# Fitting a minibinder to an HTH HARE-type domain

The chemical problem at this site is that greasy and charged groups sit side by side. The target, an HTH HARE-type domain-containing protein from Lysobacter arseniciresistens, presents aromatic and aliphatic side chains among several arginines. A binder has to cover the nonpolar surface while leaving the polar groups paired or exposed to water.

Target sequence: MGQPPTIQQRVVDIATALVKKRPDGARFIDIELAVLKVMPDINRNTLRGALNRFGNNLPQGIIRPARGLYVTPDAWAKRDKTKPVPWRVDRQREK

Starting binder, 84 residues: SEDYKEIRKELEEIVKNAKSFEQLSSEFFKLLEKYADNLVTVRDVLKRIHRKFKNPYLEFFEDYIDDVIEYKKEEEEEEEEEEQ

The two are predicted to dock like this:
């Protein structure tokens, strides 16, 4: 077995898992909150540097179809194309 | 507005003086905490600074602050629904 994963690699792994399980994908804040749940004591600057590097070096199987949005190609293809992303508009109340 | 001018001076100084992403990030997030009740103004200043300095790290901060503003809006809407 190799050396234990770096903090960067742990953040990337958490981010990748989150994006792959969410049909609407993830934003930076979603990833940050997920990492803090697993690594509550992580140095905040280390975390944000890892997020920046994640955004600049996307893992295989993750795309950035819009600024600040990370999603799988499959989820992007299956999205509701009649709605903008993110899906905050879905929370509007009907009459 | 007075907050706009103050935030602009602080953010410009941060961007001019920082020599690494870690330094820039540390100072930027202190600014976000200081102006937590006025993040929209911080975002507007950041967009102006980004056009002026063309620093690639600022793209990350723009994406991040947009997400935080949206997240706080969603959280506030959920709290209002629970109160009814």
């Amino acid at each position: 077995m190799g050396q234990p994963p770096t903090i960067q690699q742990r953040v990337v792994d958490i981010a990748t898992a989150l994006v792959k399980k969410r049909p609407d994908g993830a934003r930076f804040i979603d990833i940050e909150l997920a990492v803090l749940k697993v690594m509550p004591d992580i140095n905040r600057n280390t975390l944000r540097g890892a997020l920046n590097r994640f955004g600049n070096n996307l893992p295989q199987g993750i795309i950035r179809p819009a600024r600040g949005l990370y999603v799988t190609p499959d989820a992007w293809a299956k999205r509701d194309k009649t709605k903008p992303v993110p899906w905050r508009v879905d929370r509007q109340r009907e009459k | 507005s007075e907050d706009y001018k103050e935030i602009r001076k602080e953010l410009e100084e941060i961007v001019k003086n920082a020599k690494s992403f870690e330094q820039l990030s540390s100072e930027f997030f202190k600014l976000l905490e200081k102006y937590a009740d006025n993040l929209v103004t911080v975002r507007d200043v950041l967009k102006r600074i980004h056009r002026k300095f063309k620093n690639p790290y600022l793209e990350f901060f723009e994406d991040y602050i947009d997400d935080v503003i949206e997240y706080k809006k969603e959280e506030e809407e959920e709290e209002e629904e629970e109160e009814q």

The effect of every swap is inferred from predicted structures, so poses and outcomes alike are computed rather than measured.

In the starting model, the binder's helix 4 makes most of the contacts. Its Phe60 nestles against target Phe28, Arg48, Leu51 and Asn52, its Tyr71 covers Ile29 and Leu33, and its acidic residues pair with arginines. From helix 2, binder Phe21 and Phe29 also lean on target Arg48. Each step is compared with the parent, meaning the best design so far.

## Step 1: D44N

D44N leaves predicted binding about level with the parent. Binder Asp44, in helix 3, has no stable contact with the target, so neutralizing it removes no direct interaction. The variant's pose is uncertain, however, and the swap is not kept.

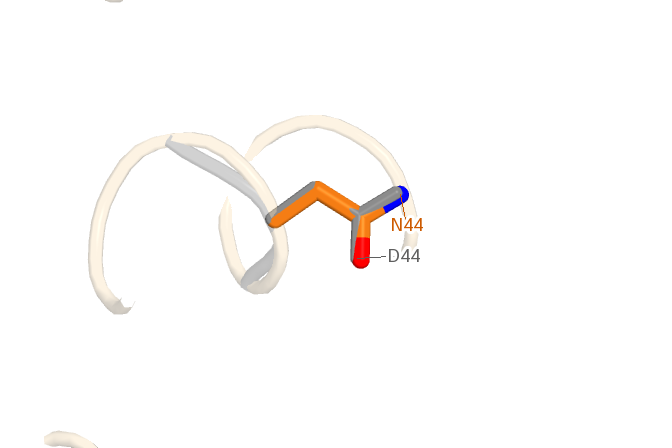
D44N laid onto the parent's pose, with the old side chain gray and the new one orange; target residues, blue in these close-ups, are too distant to appear here. The close-ups each come from a single predicted structure, whose polar contacts are dashed; a bond that most other predictions lack is treated as absent in the text.

## Step 2: E22D+F60Y

Modeling suggests that with E22D+F60Y the binder loses affinity. Binder Glu22, in helix 2, only grazes target Asn45, whereas Phe60 sits in the patch around target Phe28 and Leu51. Tyrosine adds a hydroxyl that may be costly to bury there. That makes F60Y the likelier culprit, but the swaps come together and the variant has no reliable pose to inspect.

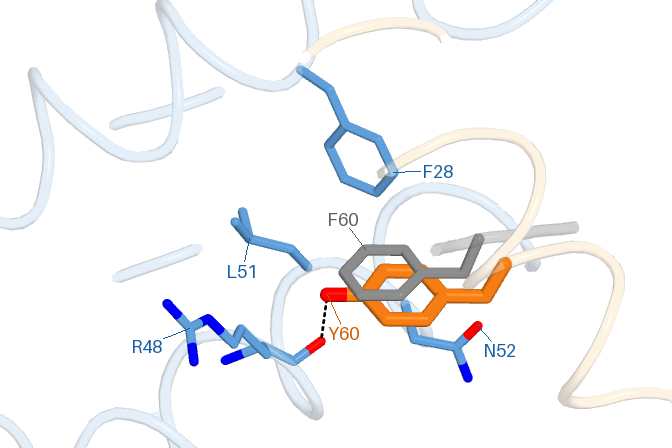
F60Y with target Phe28, Arg48, Leu51 and Asn52.

## Step 3: D63E

With D63E, predicted binding improves. Binder Asp63, in helix 4, touches target Phe28 and forms salt bridges with Arg64 and Arg67. Glu63 keeps the Phe28 contact but trades those bridges for hydrogen bonds to the target's Gly68 backbone and Tyr70. The extra methylene seems to let the carboxylate reach better-placed donors.

Elsewhere, binder Ser25 and Ser26 gain hydrogen bonds to target Asn45, while binder Glu74 stops resting against target Arg88. This variant becomes the parent.

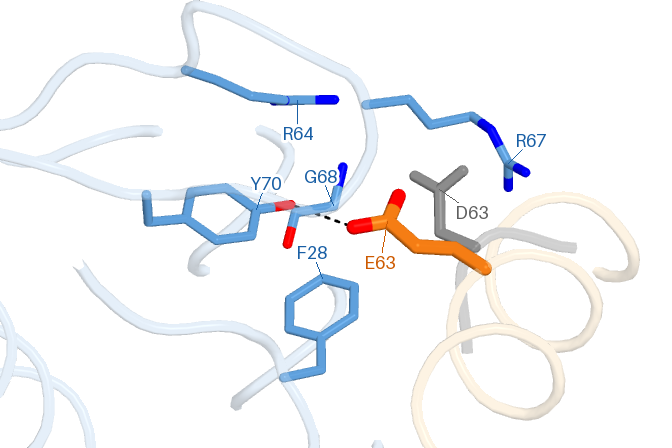
D63E with target Phe28, Arg64, Arg67, Gly68 and Tyr70.

## Step 4: D66F

D66F is a large predicted regression from the parent. Binder Asp66, in helix 4, forms a salt bridge with target Arg67, and with phenylalanine the model cannot dock the binder confidently. A bulky, uncharged ring is probably a poor replacement for that arginine's counterion.

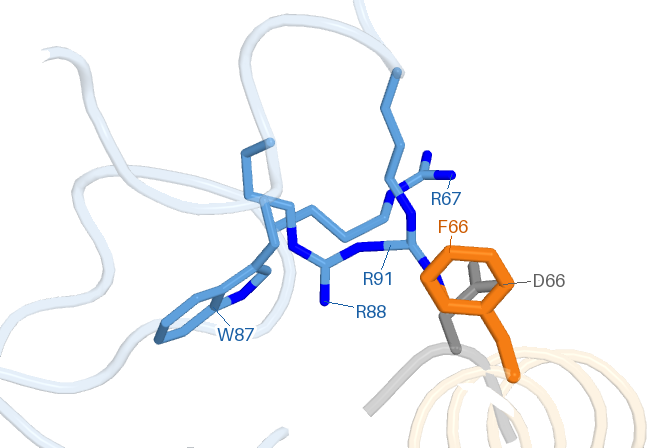
D66F with target Arg67, Trp87, Arg88 and Arg91.

## Step 5: D67E

The model suggests that D67E costs the binder much of its affinity. Binder Asp67, in helix 4, hydrogen-bonds to the backbone of target Phe28 and lies against Ile29. Glutamate keeps the charge, yet the pose becomes unreliable. Length is the likely trouble, since a side chain already touching the target's backbone has little room to grow.

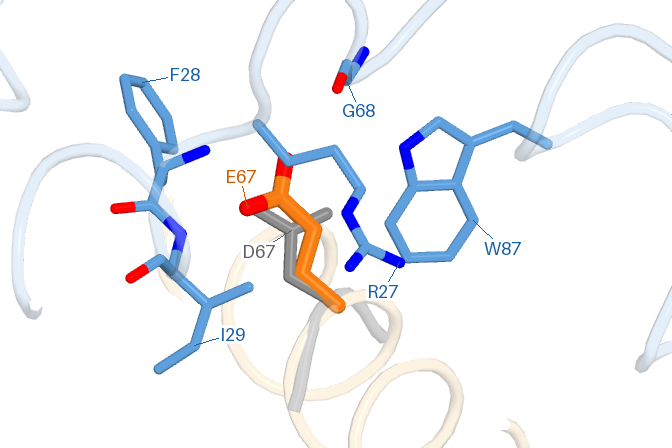
D67E laid onto the parent's pose, with target Arg27, Phe28, Ile29, Gly68 and Trp87.

## Step 6: D67K+I69A

As for D67K+I69A, predicted binding suffers badly, and no dependable pose emerges. Lysine puts a long, positive side chain where binder Asp67 accepts a hydrogen bond from the target's backbone, close to target Arg27. That fits the crowding inferred in step 5. Binder Ile69 has no lasting target contact, but trimming it could loosen the binder's own fold, so the blame cannot be divided.

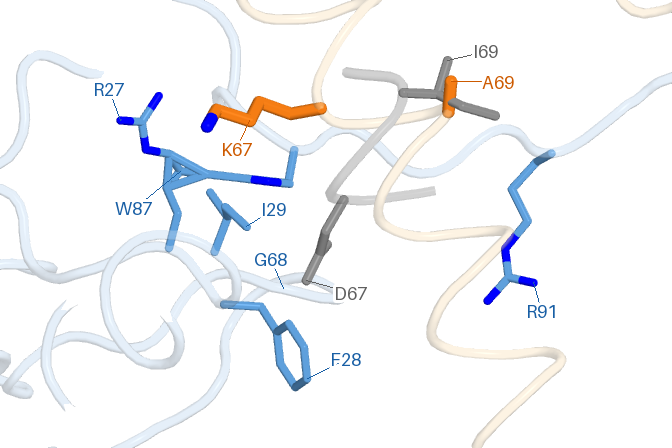
D67K+I69A with target Arg27, Phe28, Ile29, Gly68, Trp87 and Arg91.

## Step 7: F60Y+E63Y+E70L+E74M

F60Y+E63Y+E70L+E74M falls far below the parent in predicted binding. These helix 4 swaps add a hydroxyl at binder position 60 and remove the carboxylate that bonds to target Gly68 and Tyr70. They also delete the salt bridges from binder Glu70 to target Arg91 and from binder Glu74 to target Arg27. The docking becomes uncertain, plausibly because so much negative charge is lost, though no single swap can be blamed.

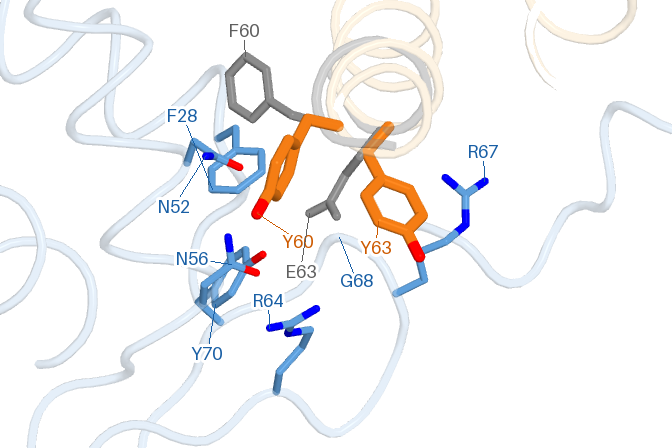
F60Y and E63Y laid onto the parent's pose, with target Phe28, Asn52, Asn56, Arg64, Arg67, Gly68 and Tyr70.

## Step 8: R43M+K47E+E63D+I69A

Modeling points to a steep loss of affinity with R43M+K47E+E63D+I69A. In the binder's helix 3, Arg43 sits near the like-charged target Arg91, and Lys47 just brushes target Gln92. Removing positive charge there looks sensible on paper, yet no trustworthy pose results.

E63D undoes the swap from step 3, but the starting design docks with aspartate, so the other swaps may add to the damage. The contacts do not say how.

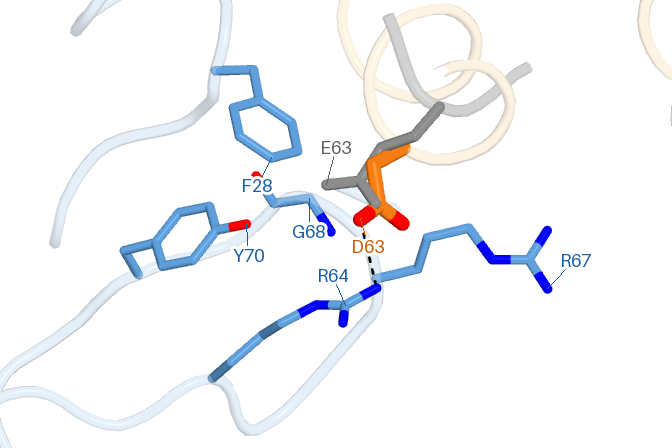
E63D with target Phe28, Arg64, Arg67, Gly68 and Tyr70.

## Step 9: F29S+F60K

With F29S+F60K, computed binding drops sharply. Binder Phe29 and Phe60 both rest against target Arg48, and Phe60 also covers Phe28 and Leu51. Serine gives up most of a ring's surface, while lysine brings positive charge to a greasy patch beside an arginine. Either could explain why the model no longer settles on a pose.

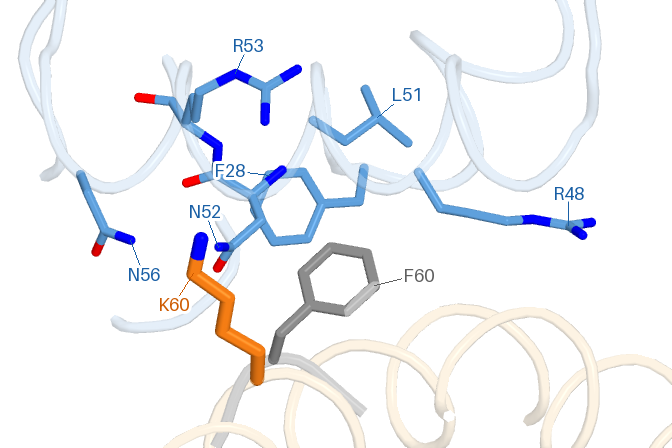
F60K laid onto the parent's pose, with target Phe28, Arg48, Leu51, Asn52, Arg53 and Asn56.

## Step 10: E63Q

E63Q is a major step down in predicted binding. Glutamine has nearly the shape of binder Glu63, so this comes close to a pure test of charge, and the pose becomes doubtful. The target's Gly68 backbone and Tyr70 hydroxyl, with arginines nearby, appear to favor a carboxylate over a neutral amide.

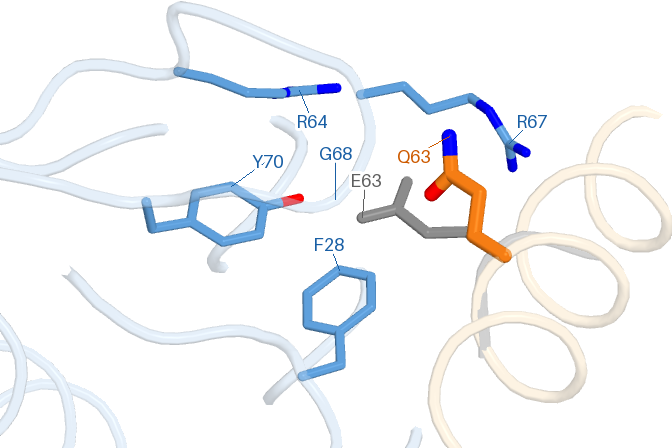
E63Q laid onto the parent's pose, with target Phe28, Arg64, Arg67, Gly68 and Tyr70.

## Step 11: E63V+Y64H

The prediction for E63V+Y64H is a heavy loss of affinity, with no credible docking. Valine cannot make binder Glu63's side-chain hydrogen bonds to target Gly68 and Tyr70. Next door, binder Tyr64 leans on and hydrogen-bonds to target Glu32, which the shorter histidine may not reach. The two effects cannot be separated.

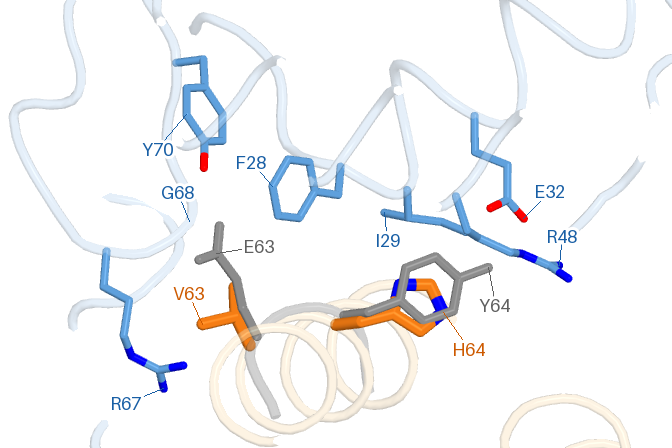
E63V+Y64H laid onto the parent's pose, with target Phe28, Ile29, Glu32, Arg48, Arg67, Gly68 and Tyr70.

## Step 12: E63N

In the case of E63N, modeled binding suffers greatly. Asparagine lacks both the charge and the reach that binder Glu63 brings to target Gly68 and Tyr70. Aspartate, of similar size, supports a pose in the starting design while asparagine leaves it unresolved, which again suggests that charge matters.

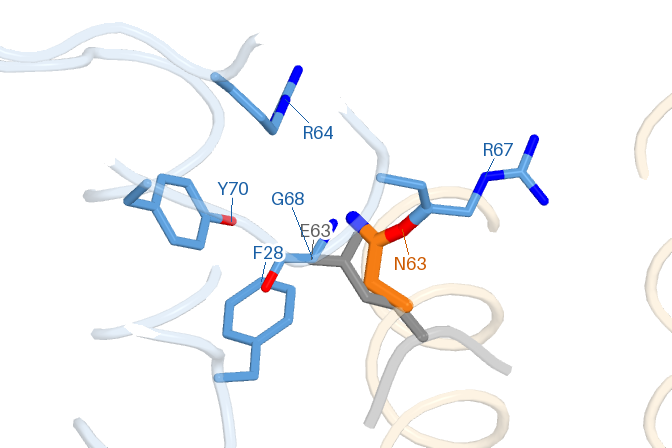
E63N with target Phe28, Arg64, Arg67, Gly68 and Tyr70.

## Step 13: E22N+S26A

E22N+S26A is a predicted improvement on the parent. Both positions lie in the binder's helix 2, near target Asn45. Asn22 grazes it just as Glu22 does, and Ala26 keeps only a light touch where Ser26 has a backbone-mediated hydrogen bond. Farther away, binder Asp66 gains contact and a salt bridge with target Arg91.

The local contacts do not explain the gain. Alanine's preference for helices or a small shift in docking may contribute. Both swaps are carried forward.

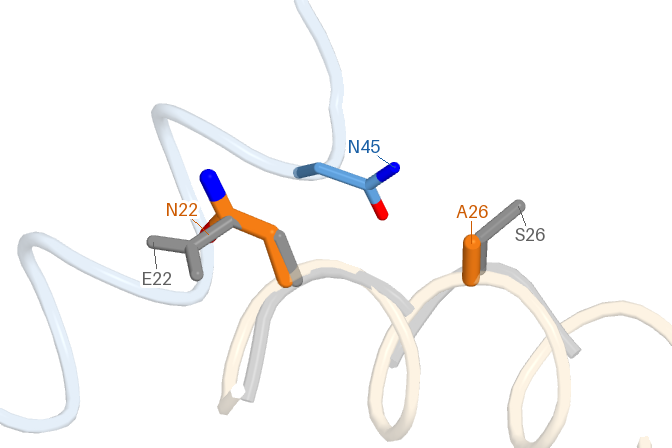
E22N+S26A with target Asn45.

## Step 14: F29A+Y71N

Modeling suggests that the binder loses a great deal of affinity with F29A+Y71N. The swaps remove binder Phe29's ring from target Arg48 and binder Tyr71's ring from target Ile29 and Leu33. The small replacements probably leave those surfaces uncovered, although the pose is too uncertain to check and neither swap is tested alone.

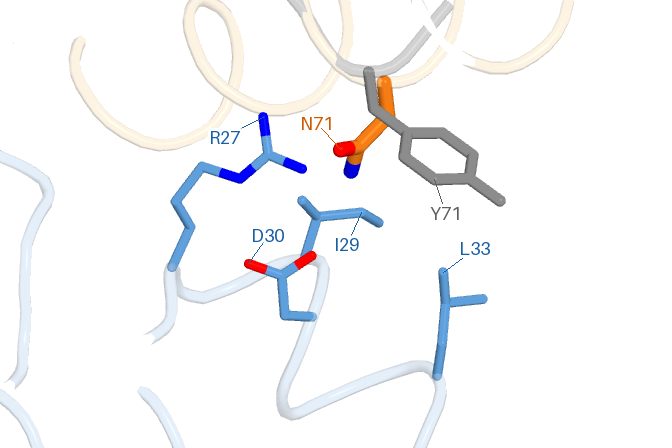
Y71N laid onto the parent's pose, with target Arg27, Ile29, Asp30 and Leu33.

## Step 15: E70L

With E70L, predicted binding weakens. In this parent, binder Glu70 forms a salt bridge with target Arg27, which leucine only skims. The link between binder Asp66 and target Arg91 also disappears, and a new backbone hydrogen bond between binder Glu62 and target Arg67 apparently does not compensate. This position seems better served by charge than by grease.

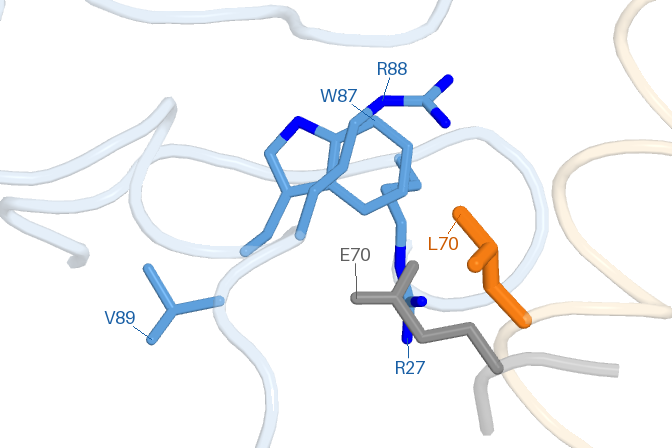
E70L with target Arg27, Trp87, Arg88 and Val89.

## Step 16: D44R+D66E+D67S+K73R

D44R+D66E+D67S+K73R is a large predicted advance over the parent. Binder Glu66 keeps the salt bridge to target Arg67, gives up Arg91 and now lies against Trp87. Binder Ser67 preserves aspartate's contacts with target Arg27 and Ile29, while its hydrogen bond moves from the backbone of Phe28 to that of Ile29. A compact polar group here agrees with the crowding inferred for glutamate and lysine.

Binder positions 44 and 73 have no persistent target contact before or after. That makes 66 and 67 the likelier sources of the gain, but no swap is isolated. All four enter the new parent.

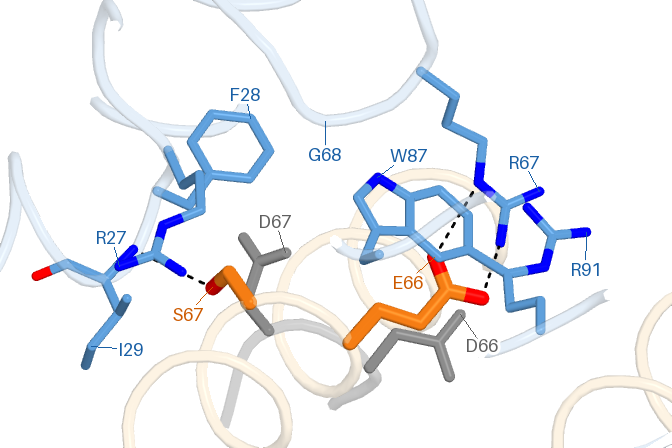
D66E and D67S with target Arg27, Phe28, Ile29, Arg67, Gly68, Trp87 and Arg91.

## Step 17: E63Y

The model suggests that E63Y sharply reduces affinity. In this parent, binder Glu63 fits against target Phe28, Gly68 and Tyr70 and hydrogen-bonds to Tyr70. Tyrosine is bulkier and uncharged, and the model cannot place the variant with confidence. As with the amides, losing the carboxylate is a likely cause, perhaps compounded by crowding.

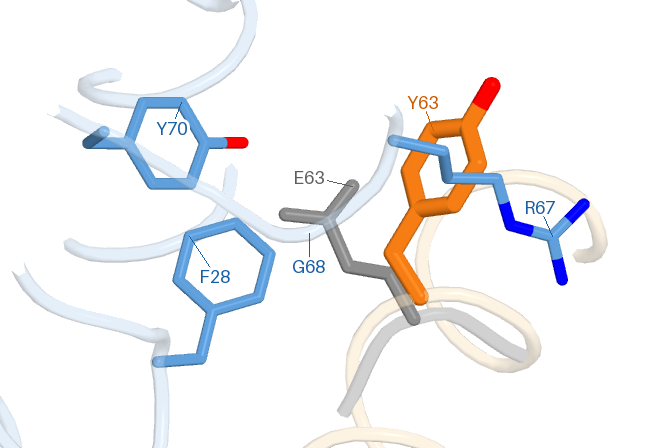
E63Y laid onto the parent's pose, with target Phe28, Arg67, Gly68 and Tyr70.

## What this target wants from a binder

The best design is the one from step 16, which carries E22N+S26A+D44R+D63E+D66E+D67S+K73R. It has a confidently modeled interface and is predicted to bind far better than the start.

Final binder: SEDYKEIRKELEEIVKNAKSFNQLSAEFFKLLEKYADNLVTVRRVLKRIHRKFKNPYLEFFEEYIESVIEYKREEEEEEEEEEQ

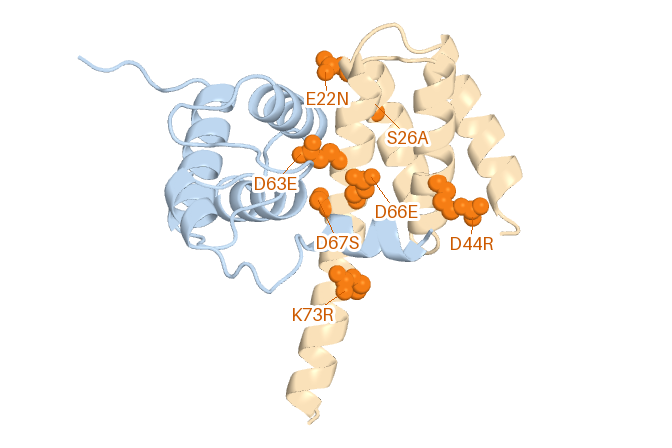
The final complex, with the target pale blue, the binder pale orange and the side chains that differ from the start as orange spheres.

The predictions favor aromatic cover over the target's nonpolar surface. Binder Phe60 sits on target Phe28 and Leu51, Phe21 and Phe29 flank Arg48, Tyr64 bonds to Glu32, and Tyr71 and Val68 cover Ile29. Every variant that changes one of these rings fares worse, though always alongside other swaps, and Phe21 and Val68 are untested.

The clearest preference is for glutamate at binder position 63, where charge and length together seem to suit target Tyr70 and Gly68. Position 67 appears to need a short hydrogen-bonding side chain, serine or aspartate, against the target's backbone. Around these, binder Glu59, Glu62 and Glu66 pair with target Arg67, and Glu70 and Glu74 pair with Arg27.

The models argue against neutral residues at binder position 63, long ones at 67, and greasy replacements for the acids at 66 and 70. Even a conservative swap needs checking against its surroundings: going from aspartate to glutamate is predicted to help at 63 and to hurt badly at 67.